# Substitutions at a nanobody interface with a FIMAH domain-containing protein

The binder covers a mostly helical surface of the FIMAH domain-containing protein from Acrocarpospora corrugata, where a tryptophan, a methionine and several valines and alanines lie among charged and polar side chains. The binder is a 113-residue nanobody (VHH). All structures and binding outcomes described here are computed predictions rather than measurements.

Target sequence, possibly a single domain of the protein: MQTVQTVKFSLWTSTDEISALIDRFKAERKLTPAAAVKLQVRSARVMVSEDKGRERDKKKIVKKLERFVEAVNDPKIVSDAQIKATLLRDANALIVENGGTPEN

Starting nanobody sequence: DVQLQASGGGSVQAGGSLRLSCVASQNIFSINVVGWYRQVPGSQRERVALILDDETKYAGSVEGRFTISRDNAKNSIYLQMNNLKPEDSAVYYCRAFLLEDYWGQGTQVTVSS

The two are predicted to dock like this:
């Protein structure tokens, strides 16, 4: 059995990075203002999640992250493939950290 | 054009209380993520409290002592700060973000021993 050291990132730090990416893509006009709002709301629900390390907290956080991934995977919201890959990379990292299964 | 006005700061002895207010010039708090941040000179702004819908989250250093709330009828959010400590001394800023990123001008809180 392989022992893996886990590096845990705070939800605030990680969702700050996601929020900054969404704002940058909006400023570059690669996301419409409406699309950016949809992504920011779903990211903010992760950001404001209770996280006391309990398994139920992790399940709720993963569920909220999956809703964010649903929006990223919607071509009406995110049409640029590189933007999609960037946002999925960050969201999937958080999903894995909270015990979920990443999606493409 | 949206303006956020923060107020309610002041000087207080350790163990005291203050209530900060932030008033928006338009109805933006009902549909946005809103919060309070603070900054000590020479440091970056740090997040203190957020509210979205009915959920709130606090920095660990203030949890149990600070309460964020929202009054949509008055276009206002508040931060009730109890059991204040000298390390809570900072300029406090309100923020609302979803459509655009809006910041208030800040209000100084000074807690003396």
């Amino acid at each position: 059995m392989q022992t893996v050291q886990t590096v845990k990132f705070s939800l605030w730090t990680s969702t700050d990075e996601i929020s900054a990416l969404i704002d940058r893509f909006k400023a570059e006009r690669k996301l419409t203002p409406a699309a950016a709002v949809k992504l920011q709301v779903r990211s903010a629900r992760v950001m404001v999640s209770e996280d006391k390390g309990r398994e139920r907290d992790k399940k709720k956080i993963v569920k909220k992250l999956e809703r964010f991934v649903e929006a990223v995977n919607d071509p009406k919201i995110v049409s640029d493939a590189q933007i999609k890959a960037t946002l999925l990379r960050d969201a999937n990292a958080l999903i894995v950290e909270n015990g979920g299964t990443p999606e493409n | 054009d949206v303006q956020l006005q923060a107020s309610g700061g002041g000087s207080v002895q350790a163990g005291g209380s203050l209530r900060l207010s932030c008033v928006a010039s338009q109805n933006i708090f009902s549909i946005n993520v809103v919060g309070w941040y603070r900054q000590v000179p020479g440091s970056q702004r740090e997040r203190v409290a957020l509210i979205l819908d009915d959920e709130t989250k606090y920095a660990g250093s203030v949890e149990g002592r600070f309460t964020i709330s929202r009054d949509n009828a008055k276009n206002s959010i508040y931060l009730q700060m109890n059991n204040l400590k000298p390390e809570d001394s900072a300029v406090y800023y309100c923020r609302a973000f979803l459509l655009e990123d809006y910041w208030g001008q800040g209000t100084q809180v000074t807690v003396s021993s």

Numbering is sequential along each chain and follows no antibody scheme. Target residues are always labelled as such; all others belong to the binder. Each candidate is made from the baseline, the best design so far.

## 1. K57->L and Y58->I

In CDR2, K57 lies against target W12 and V48 and hydrogen-bonds to the backbone of target S49, while Y58 grazes target W12. With K57->L and Y58->I, the modelled complex seems more loosely bound.

The binder shifts, L57 retains only target V48, I58 has no stable contact, and framework R47 meets target M47. Leucine lacks the reach and hydrogen-bond donor of lysine, which may explain the loss, although the two substitutions are not separated.

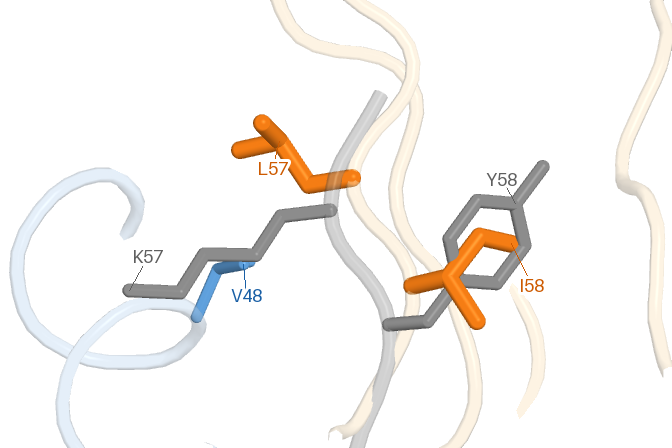
K57->L and Y58->I near target V48, with the old binder laid onto the new pose; old side chains are gray, new ones orange and target residues blue. In every panel, a dashed line is a polar contact in that particular model; some don't hold up in repeat predictions, and the text doesn't count them.

## 2. E55->D and L99->P

E55 in CDR2 forms a salt bridge with target K64, and L99 in CDR3 brushes target V37. Judged against the baseline, E55->D with L99->P confers improved predicted binding, and both are carried forward.

The shorter D55 rests on target V48 instead, P99 remains marginal at target V37, and L52 leaves target A44. These contacts do not explain the gain; proline may help by restricting the CDR3 backbone.

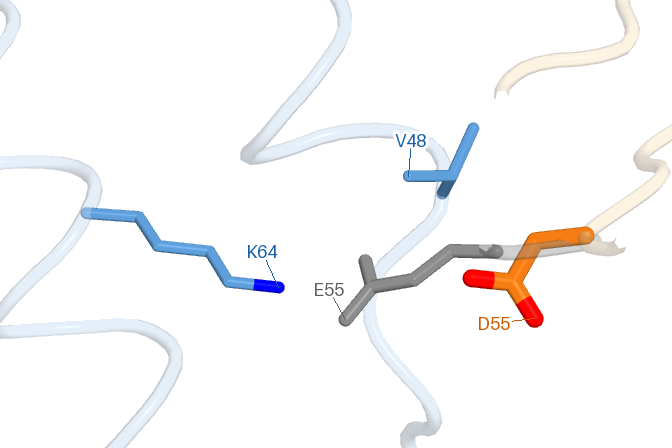
E55->D with target V48 and K64.

## 3. E100->R

E100 in CDR3 makes only glancing contact with target V37. Here E100->R sharply lowers predicted binding.

R100 finds no lasting partner, although L52 regains target A44 and D53 pairs with target R45. Since little contact is lost, the charge reversal is the likelier cause, acting either on the loop or on its approach to the target.

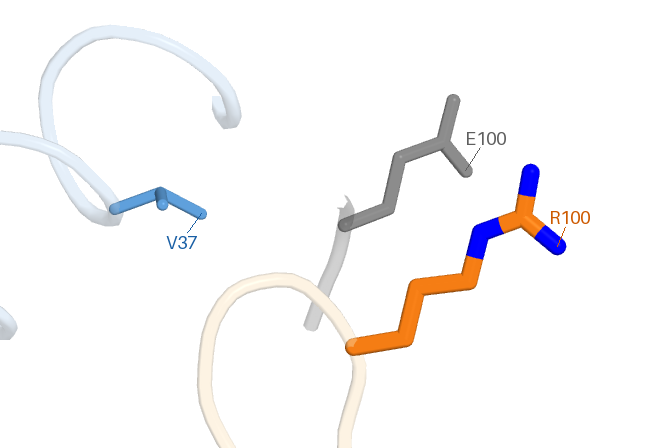
E100->R with target V37.

## 4. L52->Y, R95->H and F97->M

L52 in CDR2 contacts target R45 and V48; in CDR3, R95 forms a salt bridge with target D23 and F97 rests on target Q40. With L52->Y, R95->H and F97->M, the computed affinity falls.

In a shifted pose, Y52 hydrogen-bonds to target R45, M97 moves to target V41 and A44, and H95 disengages. Further contacts form at target R45 and S49, but R47 loses its hydrogen bond to target T15 and its packing against target D16. The new contacts apparently fail to repay the lost polar interactions.

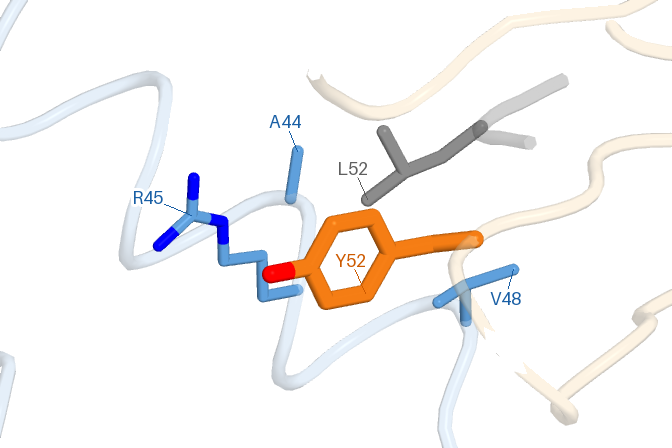
L52->Y with target A44, R45 and V48.

## 5. D55->E

D55 sits against target V48. Introduced into the baseline, D55->E produces a predicted gain in binding and is retained.

E55 keeps that contact, and L52 recovers target A44. The extra methylene may let the side chain meet valine while holding its charge farther away. The baseline now differs from the start only by L99->P, which credits the gain in candidate 2 to proline.

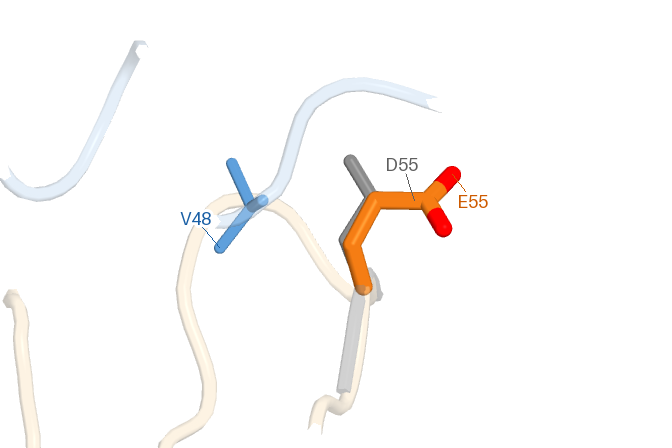
D55->E with target V48.

## 6. L52->V, Y58->L and P99->D

L52 contacts target A44, R45 and V48, whereas Y58 and P99 only skim target W12 and V37, respectively. Relative to the baseline, the candidate with L52->V, Y58->L and P99->D is predicted to bind better, and it becomes the new baseline.

V52 keeps the same partners, L58 stays peripheral, and D99 lightly meets target P33, A34 and V37. F97 gains target V37 and E100 gains target P33, while K57 releases target V48 and L98 releases target V41. A better-seated CDR3 is plausible, but no single substitution can take the credit.

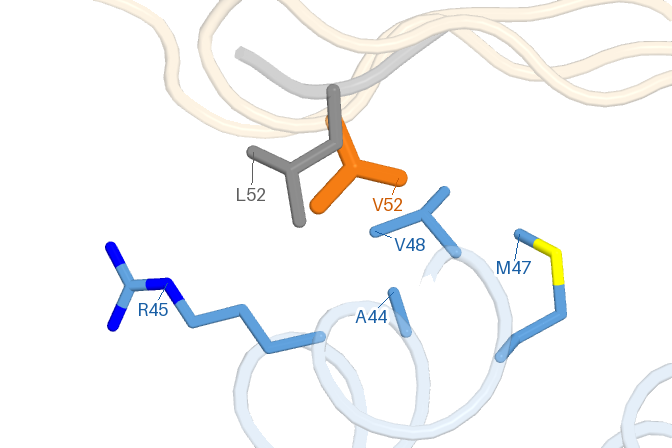
L52->V with target A44, R45, M47 and V48.

## 7. L50->F

L50 in CDR2 lies against target M47. With L50->F, the modelled complex seems just as tightly bound, so leucine stays.

F50 contacts the same methionine, and K57 moves from target M47 to target V48. The flexible methionine appears to accommodate either hydrophobic side chain without rewarding the larger one.

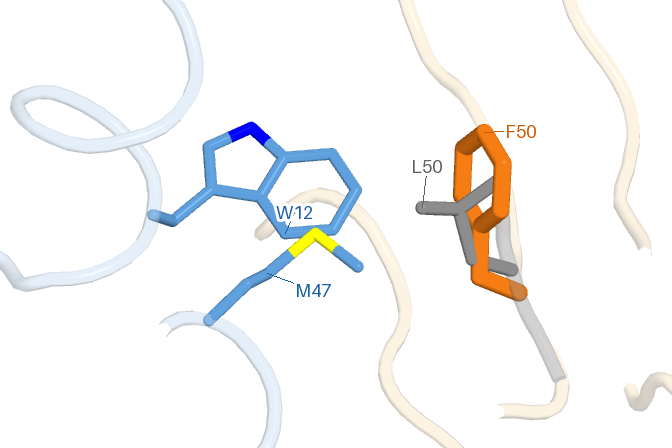
L50->F with target W12 and M47.

## 8. D53->R

D53 in CDR2 forms a salt bridge with target R45. Judged against the baseline, D53->R confers greatly diminished predicted binding.

R53 places a positive charge beside target R45, and R47 loses its interactions with target W12 and T15. Turning attraction into repulsion probably unsettles the interface well beyond the substituted position.

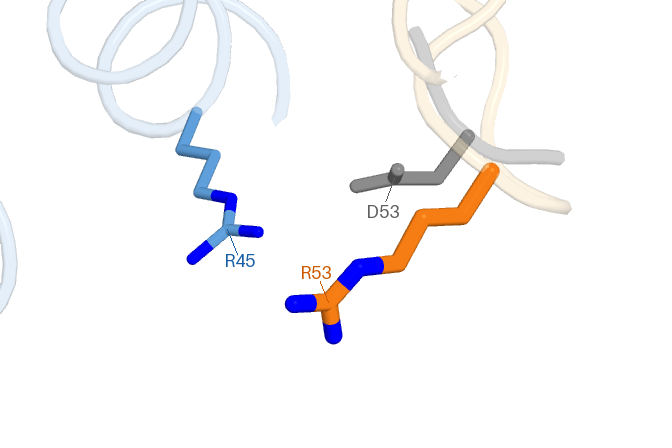
D53->R with target R45.

## 9. E55->M and D101->G

E55 contacts target V48, while D101 in CDR3 forms a salt bridge with target K26 and lies near the like-charged target D23. Here E55->M with D101->G lowers computed binding.

M55 still meets target V48, but G101 scarcely reaches target K26, and F97 loses target V37. The missing salt bridge and a more flexible loop may outweigh any relief of repulsion, though M55 could also contribute.

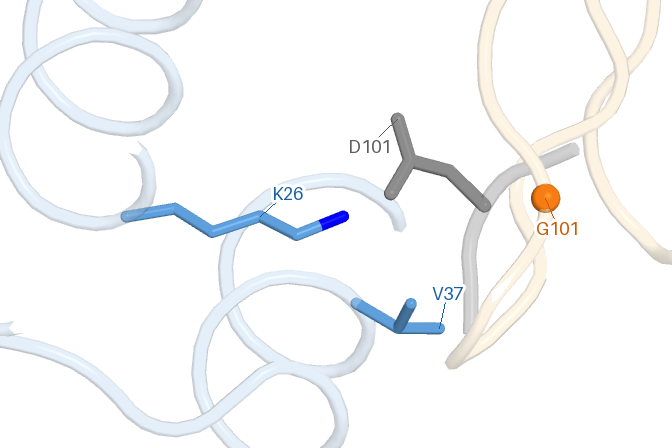
D101->G with target K26 and V37.

## 10. N32->H and V52->S

N32 in CDR1 grazes target V41 and R45, and V52 nestles against target A44, R45 and V48. With N32->H and V52->S, the expected affinity for the target falls.

H32 has no stable contact, and S52 retains only target V48. A small polar serine probably covers this largely nonpolar patch poorly, and the renewed contacts of K57 with target V48 and S49 do not appear to compensate.

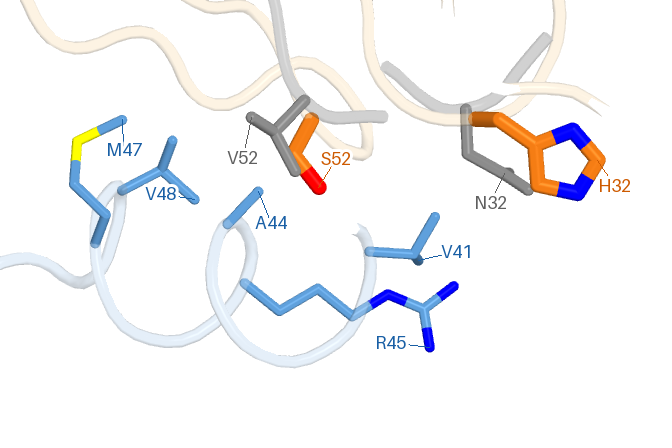
V52->S and N32->H with target V41, A44, R45, M47 and V48.

## 11. N32->L

N32 sits at the fringe of the interface, by target V41 and R45. Introduced into the baseline, N32->L produces no net change in predicted binding and is not retained.

L32 touches the same residues just as lightly, presumably burying too little surface for its hydrophobicity to matter.

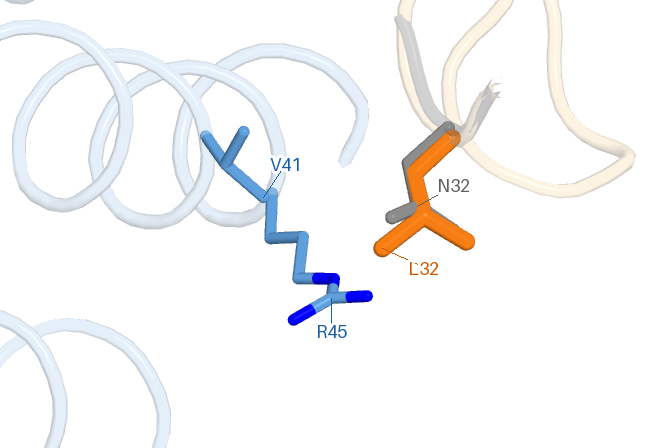
N32->L with target V41 and R45.

## 12. L50->M, R95->Y and F97->P

L50 contacts target M47, R95 pairs with target D23, and F97 covers target V37 and Q40. Relative to the baseline, the candidate with L50->M, R95->Y and F97->P is expected to bind far worse.

M50 adds target W12, but Y95 disengages, P97 keeps only target V37, and E100 leaves target P33. The CDR3 substitutions are the likelier cause, since they remove a salt bridge and aromatic packing while constraining the backbone.

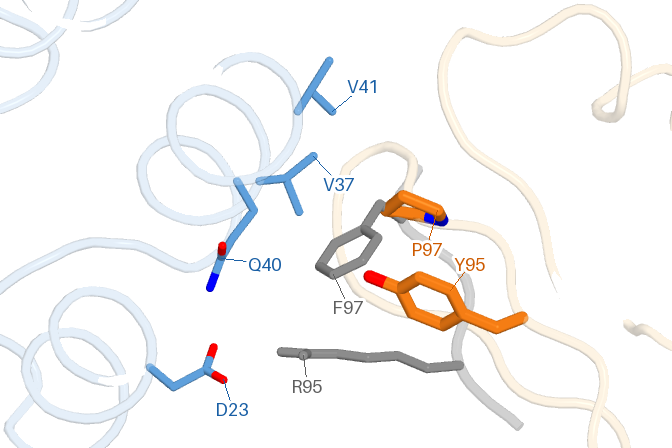
F97->P and R95->Y with target D23, V37, Q40 and V41.

## 13. V52->R and D99->V

V52 rests on target A44, R45 and V48, and D99 skims target P33, A34 and V37. With V52->R and D99->V, the modelled complex seems much more loosely bound.

The binder cannot be placed reliably, so its new contacts are unknown. A long cationic side chain could crowd the valine site and repel target R45, but an effect of V99 cannot be excluded.

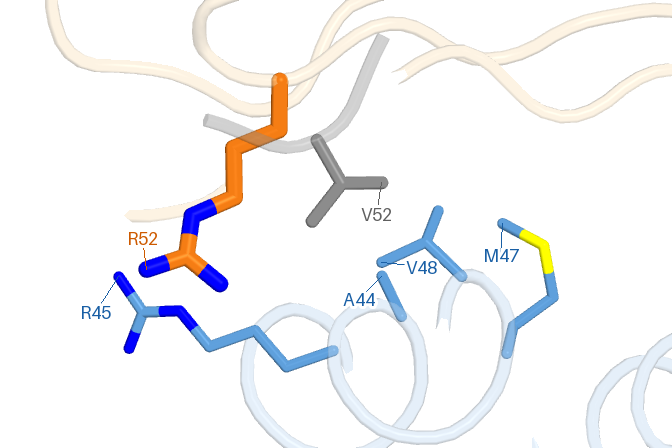
V52->R laid onto the earlier design's pose, with target A44, R45, M47 and V48.

## 14. L50->R and D101->F

L50 meets target M47, and D101 pairs with target K26 close to target D23. Judged against the baseline, L50->R with D101->F confers severely diminished predicted binding.

No trustworthy arrangement of the complex emerges. On chemical grounds, either a charge forced against methionine or the loss of the lysine's acidic partner could be responsible.

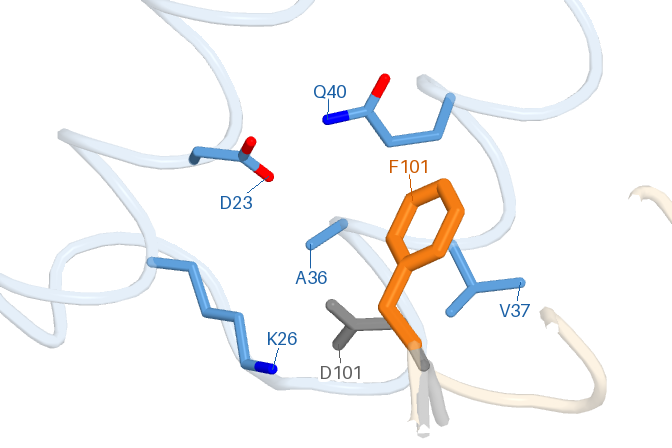
D101->F laid onto the earlier design's pose, with target D23, K26, A36, V37 and Q40.

## 15. N32->S and V52->L

N32 brushes target V41 and R45, while V52 contacts target A44, R45 and V48. Here N32->S with V52->L lowers predicted binding.

S32 makes no consistent contact, and L52 keeps the partners of valine. F97 gains target V41 and A44, but V33 loses target V41 and E100 loses target P33. The bulkier leucine may seat the binder less favorably, although its effect is not isolated.

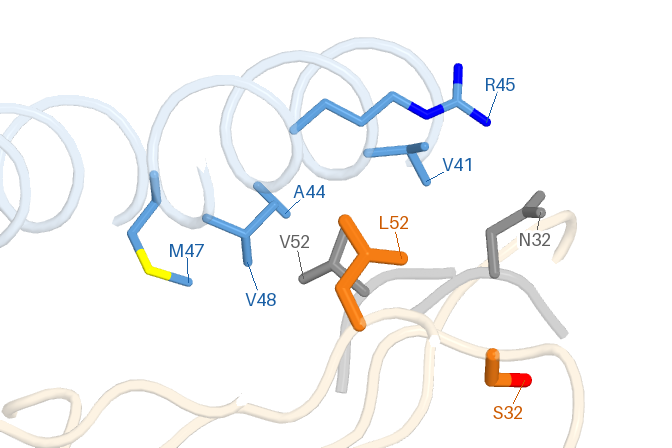
V52->L and N32->S with target V41, A44, R45, M47 and V48.

## 16. A59->V

A59 in CDR2 lies against target W12. With A59->V, the computed affinity stays about where it was, and alanine is kept.

V59 makes the same contact, suggesting that the tryptophan ring leaves room for a slightly larger side chain but offers little in return.

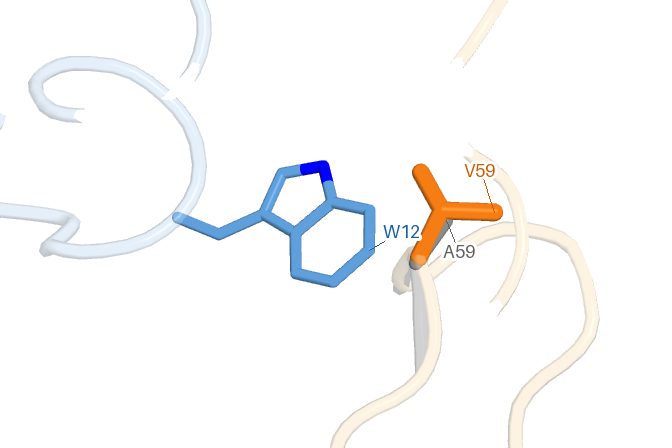
A59->V with target W12.

## 17. N32->W, D53->Y and K57->R

N32 grazes target V41 and R45, D53 pairs with target R45, and K57 lies along target W12 and M47. Introduced into the baseline, N32->W, D53->Y and K57->R produce a large predicted loss in binding.

W32 has no settled contact, and Y53 rests on target R45 without complementing its charge. R57 adds target V48 and hydrogen bonds to the backbone of target M47 and S49, and E55 pairs with target K64. Consistent with candidate 8, losing the D53 salt bridge may outweigh these additions.

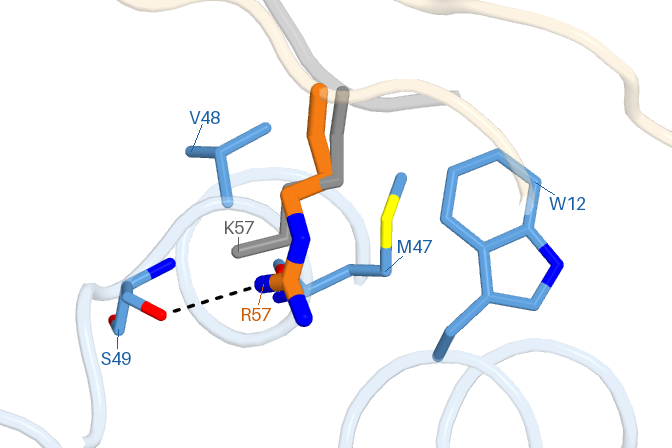
K57->R with target W12, M47, V48 and S49.

## 18. N32->F

N32 only just reaches target V41 and R45. Relative to the baseline, the N32->F candidate is predicted to bind about the same and is not adopted.

F32 does not engage the target. F97 and L98 gain target V41 and D101 gains target V37, while V33 loses target A44, E100 loses target P33, and R95 parts from target D23. These changes seem to cancel, implying that the R95 salt bridge is not indispensable.

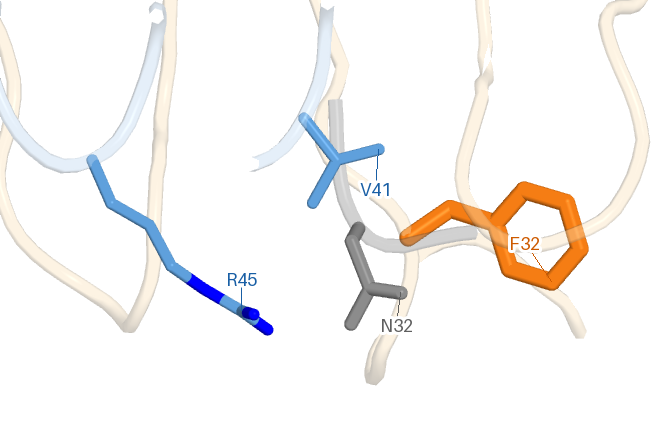
N32->F with target V41 and R45.

## 19. L58->F, R95->N and D101->E

L58 skims target W12, R95 pairs with target D23, and D101 pairs with target K26. With L58->F, R95->N and D101->E, the modelled complex seems more loosely bound.

F58 stays peripheral, E101 keeps the salt bridge, N95 loses contact, and F97 trades target V37 for target V41. Without the arginine, repulsion between the binder's acid at 101 and target D23 may go unbalanced, although the substitutions are not separated.

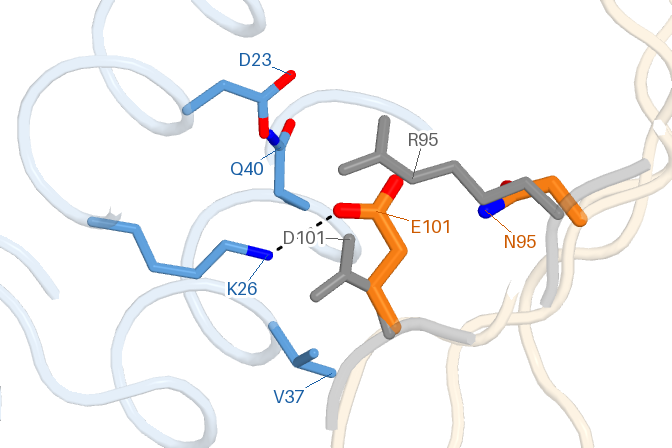
D101->E and R95->N with target D23, K26, V37 and Q40.

## The best design and what the target favors

Candidate 6 is the best design overall, with a confidently modelled interface and far better predicted binding than the start. Its net substitutions are L52->V, Y58->L and L99->D.

Final nanobody sequence: DVQLQASGGGSVQAGGSLRLSCVASQNIFSINVVGWYRQVPGSQRERVALIVDDETKLAGSVEGRFTISRDNAKNSIYLQMNNLKPEDSAVYYCRAFLDEDYWGQGTQVTVSS

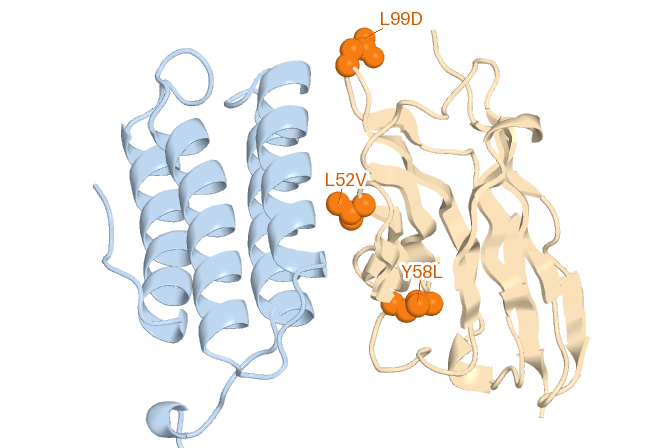
The whole final complex, with the target pale blue, the binder pale orange and side chains that differ from the start as orange spheres.

The predictions favor compact hydrophobic coverage of target V41, A44, M47 and V48, supplied by V33, L50 and V52. Valine appears best suited to position 52, although it is always varied alongside other positions, and position 50 accepts leucine or phenylalanine. Target W12 is covered by the long side chains of R47 and K57 and by alanine or valine at 59. Glutamate is preferred to aspartate at 55, and aromatic F97 covers target V37 and Q40.

Around this packing, the predictions favor complementary charges: D53 with target R45, D101 with target K26, R95 with target D23, and framework R47, which is never varied, with target D16. Every candidate that replaces D53 or R95 is predicted to bind worse. Position 32 offers little to gain, as leucine and phenylalanine are both neutral there.

The clearest substitutions to avoid are arginine for the acids at 53 and 100, each of which alone causes a large predicted loss. Arginine at the hydrophobic positions 50 and 52 is also suspect, on the evidence of paired substitutions. Added bulk and added contacts do not by themselves improve predicted binding; close nonpolar fit with matched charges is the favored combination.